User: The target is a glycoside hydrolase family 19 catalytic domain-containing protein from Chitinophagaceae: MSTPLISAIALKRVCWKTGCPDAGTLAEVINKVCPLYGISTLVLHEFLANVLHESNEFRQYEEDLNYTAKRLMEVWPLRFRTLQEALNCAYQPKKLAIKVYNGRMGNTAPMDGWDFRGSGPIQMTGKSNFILFASWMDRKFGINKSEQEWAKLVRTDPYAGMHSACWIFSISKGLNDEALRDEMKRIIERINGGFNGLQDRLKYYELCKRYLA

The starting design is a 63-residue minibinder: METLEDIFRAIFELFFRLYHRAKKAGNDALLAALAAAMKKFQRLYDRKFGDDDDDDDRRRRRR

Computed backbone of the complex, before any changes:
């Protein structure tokens, strides 16, 4: 019997906030999916630490776009330069998604910013990413679905969600080698575009090194 | 088309049309080539316009 990457008990421990109620299922998903992307035990530390932060310990597979106006100006200062601009999108998730994502990441159609909003445990975003992911899943695994179907499935199915997270990390961003070299801060920057949540991600990283080694 | 960004968006649309046509035809070699080209083009696009604060969705998106 091959050695699994993670036990349910270890997953519960690294999920220090919640204890991961679905740890049995999620450990099974990690053990089946992550090896398909070359995610070894050492790579898993950096991968999982970022996933735990991004997904709030696997509780959030769809980004929350229900913002106050003040938060919109803090999060997207180049998109909301006045309070009135922010008020036009506050508490309106679909309108906000279109405002901030249309015209970016391949979101060329009117509803693309909403349809391809941050999805899955690593918050994969953008129509071109979902098309590339759909192509990968078809070519690698023979699973032929549209980018629209994958966007919905990544938000709802743990196997699809894990595939999307692994694909972003290992294939799209090519971060396995950085993880093998323990370059966690660089990995955080490449995933996040900055160091938002740095201390929370580093906490998860230390727990992973402690309990997954 | 009014801007360089509009031209880049038109190129994405062309890639998407070619990709879907190749997928409908079952042309796996062409699909692989288009996916590779699209990935390269997306990196070029991100480098050109990727200083936008929204590119990786990472900053402070929470309420």
């Amino acid at each position: 019997m091959s050695t699994p990457l993670i036990s349910a008990i270890a997953l519960k421990r690294v999920c220090w906030k919640t204890g991961c109620p679905d740890a049995g299922t999620l450990a099974e998903v990690i053990n089946k999916v992550c090896p398909l992307y070359g995610i070894s035990t050492l790579v898993l530390h950096e991968f999982l630490a970022n996933v735990l932060h991004e997904s709030n310990e696997f509780r959030q597979y769809e980004e929350d776009l229900n913002y106050t106006a003040k938060r919109l100006m803090e999060v997207w200062p180049l998109r909301f330069r006045t309070l009135q601009e922010a008020l036009n999108c506050a508490y309106q998730p679909k309108k906000l998604a279109i405002k901030v994502y249309n015209g970016r990441m391949g979101n060329t159609a009117p509803m693309d910013g909403w349809d391809f909003r941050g999805s899955g445990p690593i918050q994969m975003t953008g129509k071109s990413n979902f098309i590339l992911f759909a192509s990968w899943m078809d070519r690698k695994f023979g699973i032929n679905k549209s980018e629209q179907e994958w966007a919905k499935l990544v938000r709802t199915d743990p196997y699809a969600g894990m595939h999307s997270a692994c694909w972003i990390f290992s294939i799209s961003k090519g971060l396995n080698d950085e993880a093998l070299r323990d370059e966690m801060k660089r990995i955080i920057e490449r995933i996040n575009g900055g160091f938002n949540g740095l201390q929370d991600r580093l906490k998860y990283y230390e727990l992973c090194k402690r309990y997954l080694a | 088309m009014e801007t360089l960004e509009d031209i880049f968006r038109a190129i994405f649309e062309l890639f998407f049309r070619l990709y879907h046509r190749a997928k409908k035809a079952g042309n796996d070699a062409l699909l692989a080539a288009l996916a590779a080209a699209m990935k390269k083009f997306q990196r070029l696009y991100d480098r050109k316009f990727g200083d936008d604060d929204d590119d990786d969705d990472r900053r402070r998106r929470r309420r």

Where do they meet?

Model: The binder's two helices lie against the target's Gly103 to Thr108 loop and a helical surface that includes Ser128, Ile131 and Leu132. Its tail of aspartates and arginines reaches toward the target's Val75 and Leu78. All structures and binding effects here are computed, not measured, and may be mistaken.

User: What does His20Ile/Asp55Ile do to the binder?

Model: Predicted binding is reduced. His20, in the first helix, hydrogen bonds to the target's Glu147, which isoleucine's side chain cannot do. Asp55, in the tail, has no settled partner. The lost bond may matter, but the mutant cannot be placed reliably, so the cause is uncertain.

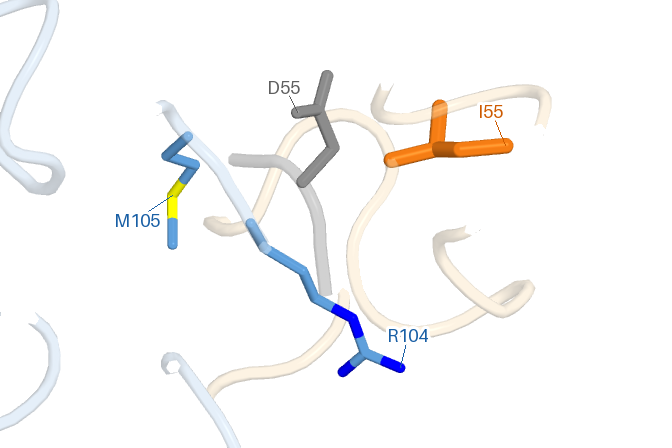
Asp55Ile near the target's Arg104 and Met105, with the old side chain gray, the new one orange and target residues blue. Throughout, dashed lines are the polar contacts of just the one model drawn; the description keeps to bonds found in a majority of the models.

User: What about Lys39Met/Asp53Gly?

Model: The modelled interaction gets much stronger. Lys39, in the second helix, touches the target's Leu132 and Ser172 and hydrogen bonds to the Ile171 backbone. Methionine gives up that bond but adds contact with Trp167, and an uncharged chain plausibly suits these greasy neighbors better. In the tail, Gly53 loses the aspartate's contacts with the target's Leu78.

The binder also shifts, so that its Arg43 bonds to the target's Ile171 backbone and its Tyr45 to the Met105 backbone. Neither mutation can be credited alone. Both carry forward in the best design so far.

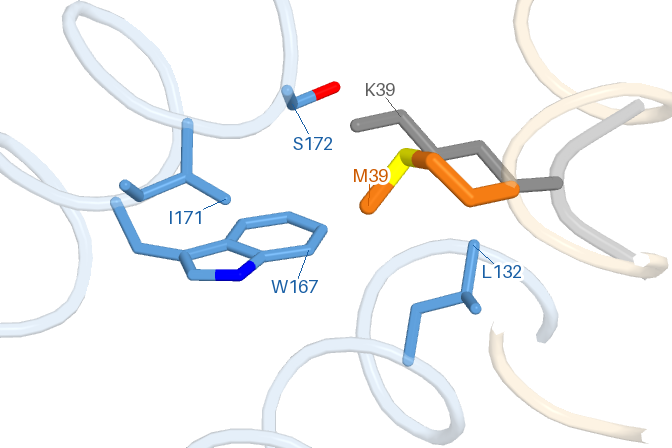
Lys39Met beside the target's Leu132, Trp167, Ile171 and Ser172.

User: How does Phe16Asn/Asp57Glu compare with that?

Model: It is strongly disfavored by the calculation. Phe16, in the first helix, nestles among the target's Gly106, Lys127, Ser128 and Ile131, while the tail's Asp57 touches Val75. No dependable arrangement emerges for the mutant. Replacing a broad ring with a small polar group seems a likelier cause than lengthening an acid.

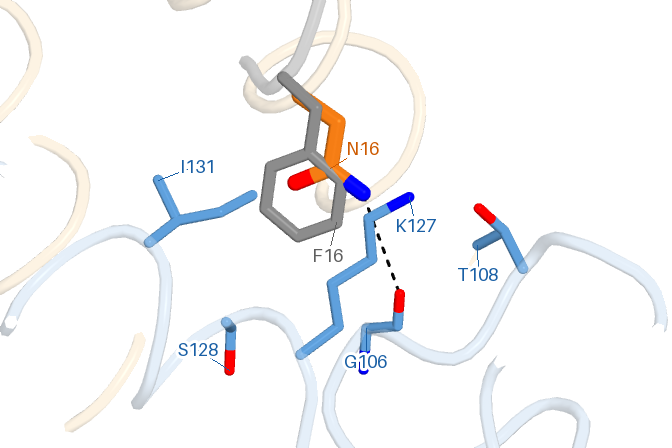
Phe16Asn among the target's Gly106, Thr108, Lys127, Ser128 and Ile131.

User: And Phe16His/Met38Leu?

Model: This design comes out far behind in the prediction. Histidine keeps the same target neighbors and hydrogen bonds to Ser128, but it is smaller and more polar. In the second helix, Met38 spans the target's Ile131 and Leu132, whereas leucine reaches only Leu132. The binder's Gln42 also loses its hold on Ser128 and Leu132. Either mutation could be weakening the hydrophobic center.

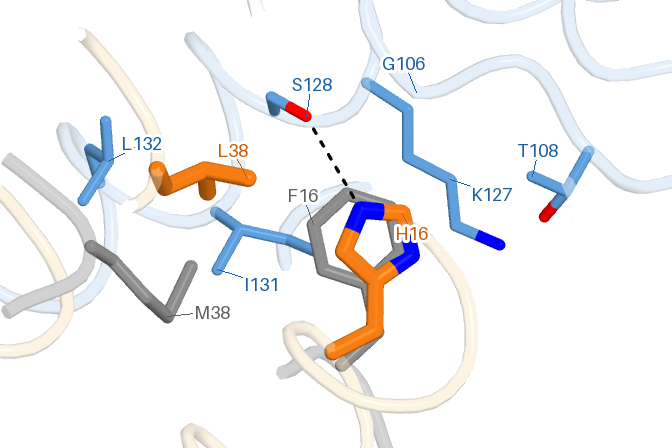
Phe16His/Met38Leu with the target's Gly106, Lys127, Ser128, Ile131 and Leu132.

User: What happens with Glu5Asp/Tyr19Ala?

Model: The pair is predicted to be very damaging. In the first helix, Glu5 only grazes the target's Gly103 and Arg104, while Tyr19 covers Ile131 and Ser135. Alanine is too short to cover that surface, which makes it the main suspect, though the mutant's position is too uncertain to confirm this.

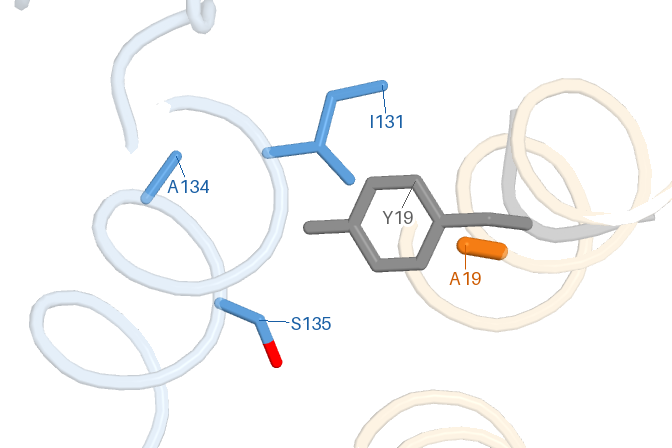
Tyr19Ala beside the target's Ile131, Ala134 and Ser135.

User: How does Ala32Leu/Arg63Ile fare?

Model: Predicted binding is greatly reduced. Leucine at 32, in the second helix, rests against the target's Arg139, which alanine hardly reaches. At the tail's tip, Arg63 sits near the like-charged Lys17 of the target, and isoleucine instead meets Ile168. Those changes look harmless and do not explain the result, although the binder moves and its Met39 loses the target's Ser172.

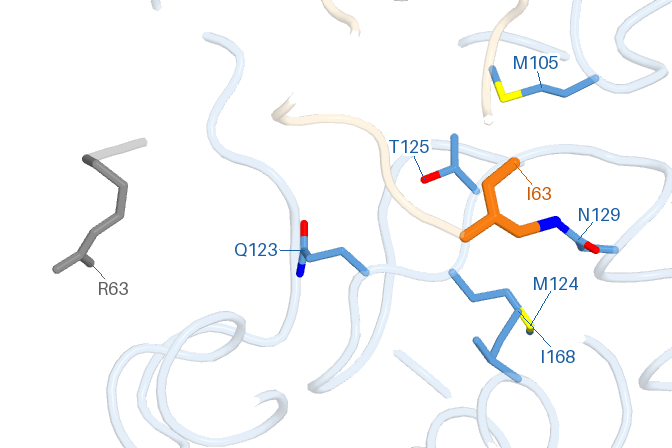
Arg63Ile, with the old binder laid onto the new pose, near the target's Met105, Gln123, Asn129 and Ile168.

User: What does Phe16Glu/Arg63Leu give?

Model: The modelled interaction gets much weaker. In place of the ring, glutamate forms a salt bridge with the target's Lys127 and a hydrogen bond to Thr108, but loses Gly106 and Ser128. It also puts negative charge near the target's Glu147 and against hydrophobic Ile131. Leu63 finds no lasting partner, and the binder shifts. New polar bonds apparently cannot replace the ring, though losing Arg63 may contribute too.

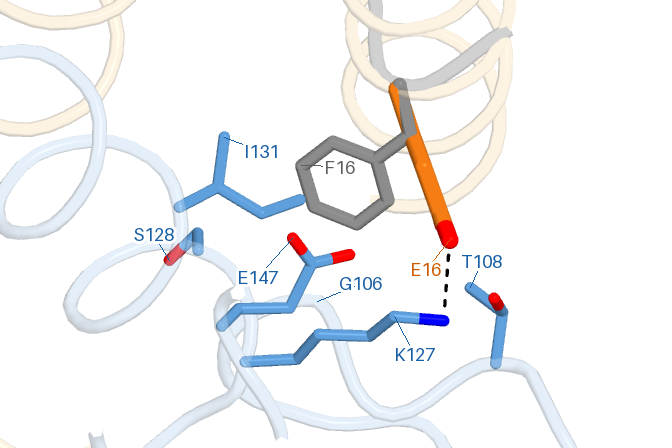
Phe16Glu among the target's Thr108, Lys127, Ile131 and Glu147.

User: What about Lys23Arg/Arg62His?

Model: It comes out behind in the prediction. In the first helix, arginine keeps Lys23's hydrogen bond to the target's Asn144 and adds one to the Lys145 backbone. In the tail, histidine loses Arg62's faint contacts with the target's Glu54, Gln60 and Gln123. The binder repositions, but the contacts offer no clear reason for the decline.

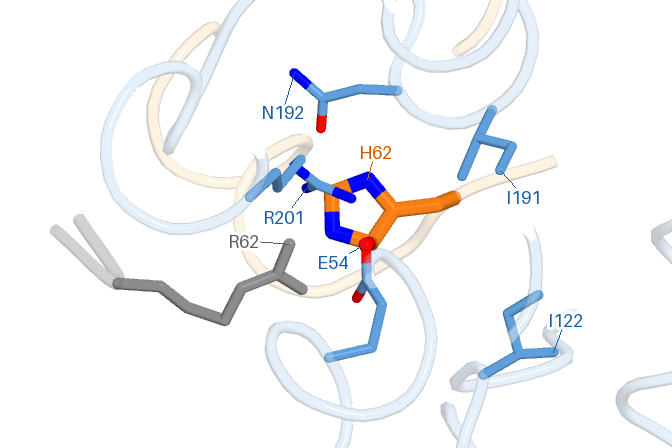
Arg62His, with the old binder laid onto the new pose, near the target's Glu54, Ile122, Asn192 and Arg201.

User: And Gln42Val/Asp51Glu?

Model: The calculation disfavors it. Gln42, in the second helix, both leans on the target's Leu132 and hydrogen bonds to Ser128. Valine keeps only the Leu132 contact, and it is also less at home in a helix. The tail mutation loses just a light touch on the target's Gly193. The binder shifts, and I suspect the missing glutamine matters more.

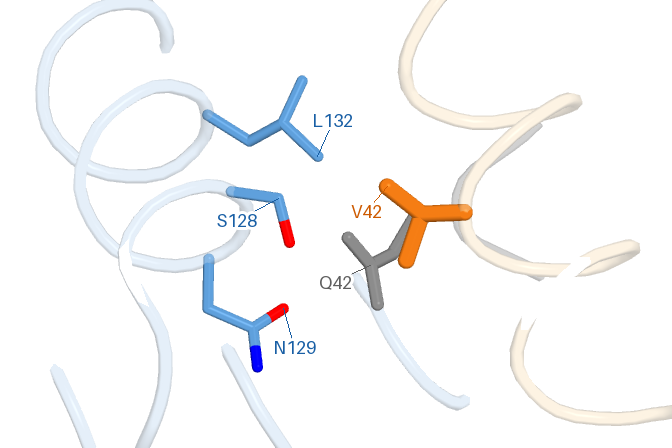
Gln42Val beside the target's Ser128, Asn129 and Leu132.

User: What is the outcome for Arg9Glu/Phe16Ser?

Model: Predicted binding is reduced. Arg9, in the first helix, bonds to the target's Gly103 backbone and touches Thr108. With the binder shifted, glutamate lies against Gly103 and Arg104 and accepts hydrogen bonds from the backbone of Met105 and Gly106. Serine at 16 keeps only a trace of contact with the target's Ile131. That emptied space is the likelier problem, given the other Phe16 replacements.

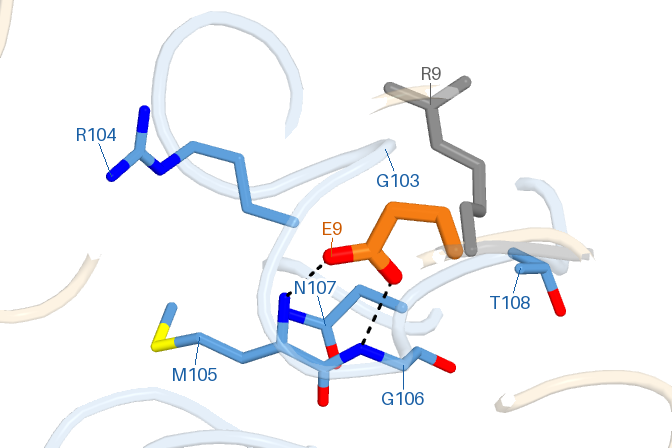
Arg9Glu along the target's loop from Gly103 to Thr108.

User: How about Phe12Leu/Asp52Gly?

Model: This design is predicted to be damaging. Phe12, in the first helix, lies over the target's Gly106 and Ser128, while leucine touches Thr108 instead. Glycine removes the tail's salt bridge from Asp52 to the target's Arg104. As the binder moves, its Tyr19 gains contacts, but its Arg9 leaves Gly103 and its Met38 leaves Ile131. Either the ring or the salt bridge could be what is missed.

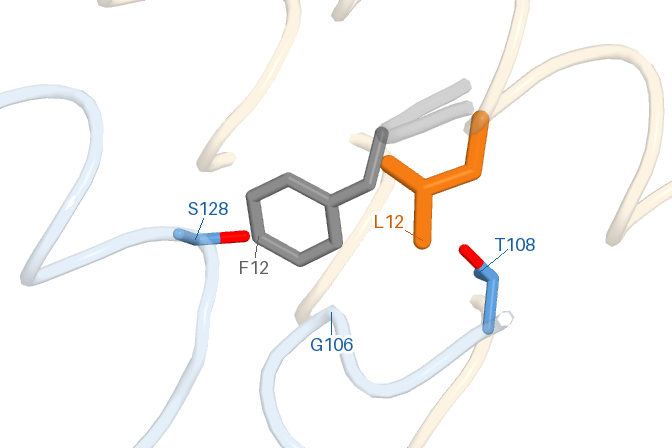
Phe12Leu near the target's Gly106, Thr108 and Ser128.

User: What does Arg43Gln/Arg59Asn do?

Model: The modelled interaction gets weaker. Arg43, in the second helix, hydrogen bonds to the target's backbone at Ile171 and Ser172, and the tail's Arg59 does the same at Ile191 and Asn192. The binder shifts and both shorter replacements lose these bonds, with Gln43 just brushing Ser172 and Asn59 skimming Val75 and Asn196. Arginine's reach toward backbone carbonyls probably helps at one or both positions.

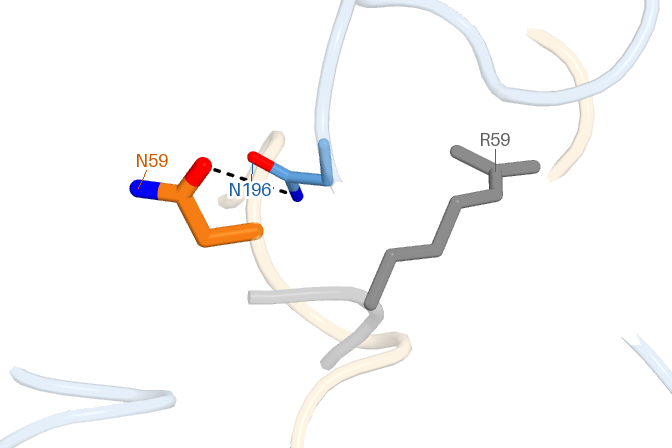
Arg59Asn, with the old binder laid onto the new pose, near the target's Asn196.

User: And Arg9Glu/Ala32Asp?

Model: The pair is predicted to be advantageous. Glu9 again trades arginine's bond to the target's Gly103 for backbone bonds at Met105 and Gly106, alongside positively charged Arg104. Asp32 turns alanine's marginal contact with the target's Arg139 into a salt bridge, and as the binder shifts, its Asp28 forms another to the same arginine. Both new acids seem to complement their surroundings, but their shares cannot be separated. They join Lys39Met/Asp53Gly in the best design so far.

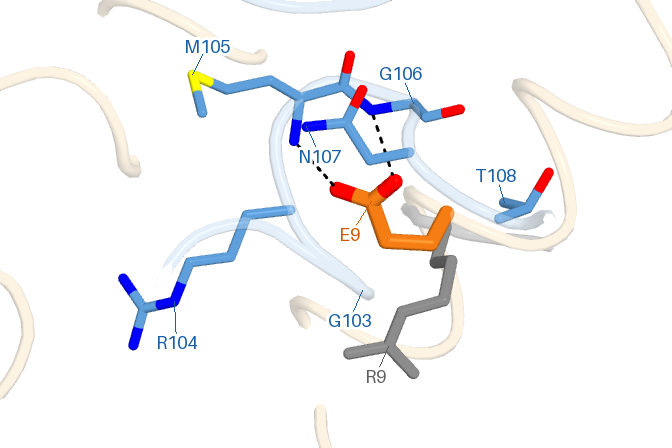
Arg9Glu with the target's Gly103, Arg104, Met105 and Gly106.

User: What does Asp51Pro/Asp52Tyr do on that background?

Model: It is predicted to be tolerated, with no real gain, so it is not carried forward. Here Asp51 has no regular partner and Asp52 scarcely meets the target's Asn192. Proline settles against the target's Gly193, and tyrosine brushes Met105. This stretch of tail appears to have little to lose in this pose.

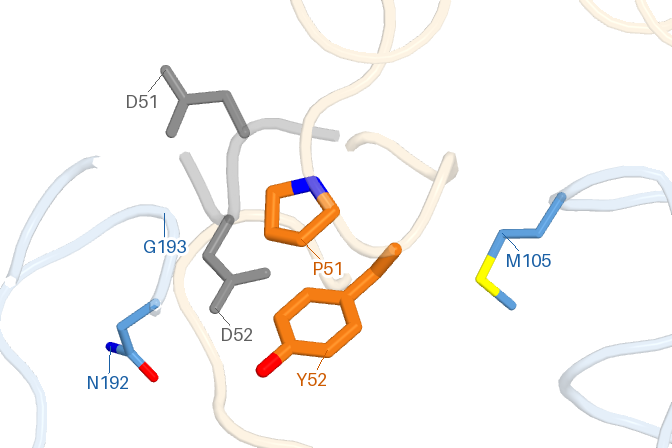
Asp51Pro/Asp52Tyr, with the old binder laid onto the new pose, near the target's Met105, Asn192 and Gly193.

User: And Arg59Asn/Arg60Glu?

Model: Predicted binding is essentially unchanged, and the best design so far stays. Both tail arginines only skim the target's Val75. Asn59 does likewise, while Glu60 rests on Tyr101. Arg59 has already lost its backbone bonds in this pose, which may be why replacing it now costs nothing evident.

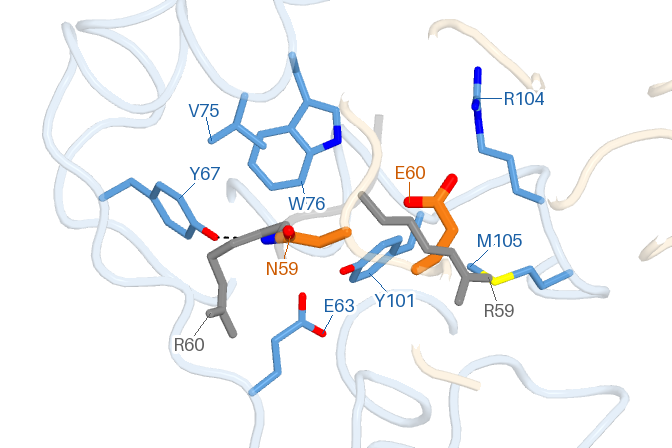
Arg59Asn/Arg60Glu near the target's Val75, Trp76 and Tyr101.

User: Which design is best overall?

Model: The one carrying Arg9Glu/Ala32Asp/Lys39Met/Asp53Gly, which comes out far ahead of the start and has a confidently modelled interface: METLEDIFEAIFELFFRLYHRAKKAGNDALLDALAAAMMKFQRLYDRKFGDDGDDDDRRRRRR

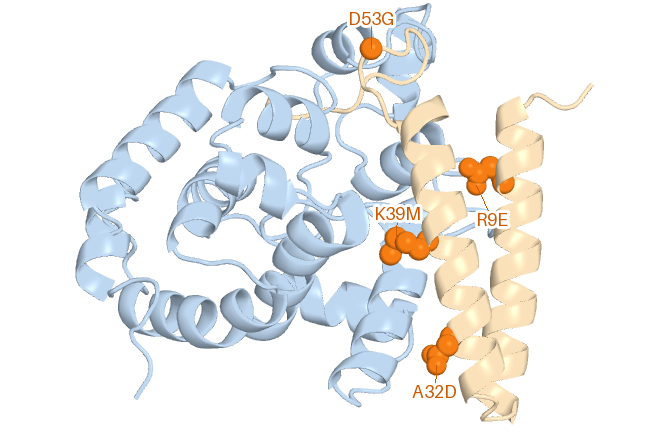
The final complex, with the target pale blue, the binder pale orange and side chains that differ from the start as orange spheres.

User: So what does this target want from a binder?

Model: The predictions favor a hydrophobic center over the target's Gly106, Ser128, Ile131 and Leu132. The binder supplies it with aromatic rings at 12, 16 and 19 and methionines at 38 and 39, the latter reaching the target's Trp167. Phe16 has the most support, since every design replacing it falls behind.

Around that center, they favor polar groups with matching partners on the target: Glu9 for the Met105 and Gly106 backbone, Asp28 and Asp32 for Arg139, His20 for Glu147, Gln42 for Ser128, and Arg43 for the Ile171 and Ser172 backbone. Because the mutations come in pairs, each assignment is an inference.

The calculations argue against shrinking the rings, putting polar or charged groups at 16, or removing those hydrogen bonds. The tail's contacts vary with the pose, and it tolerates changes at 51, 52, 59 and 60 in the best design, although both designs with a hydrophobic residue at 63 fare poorly.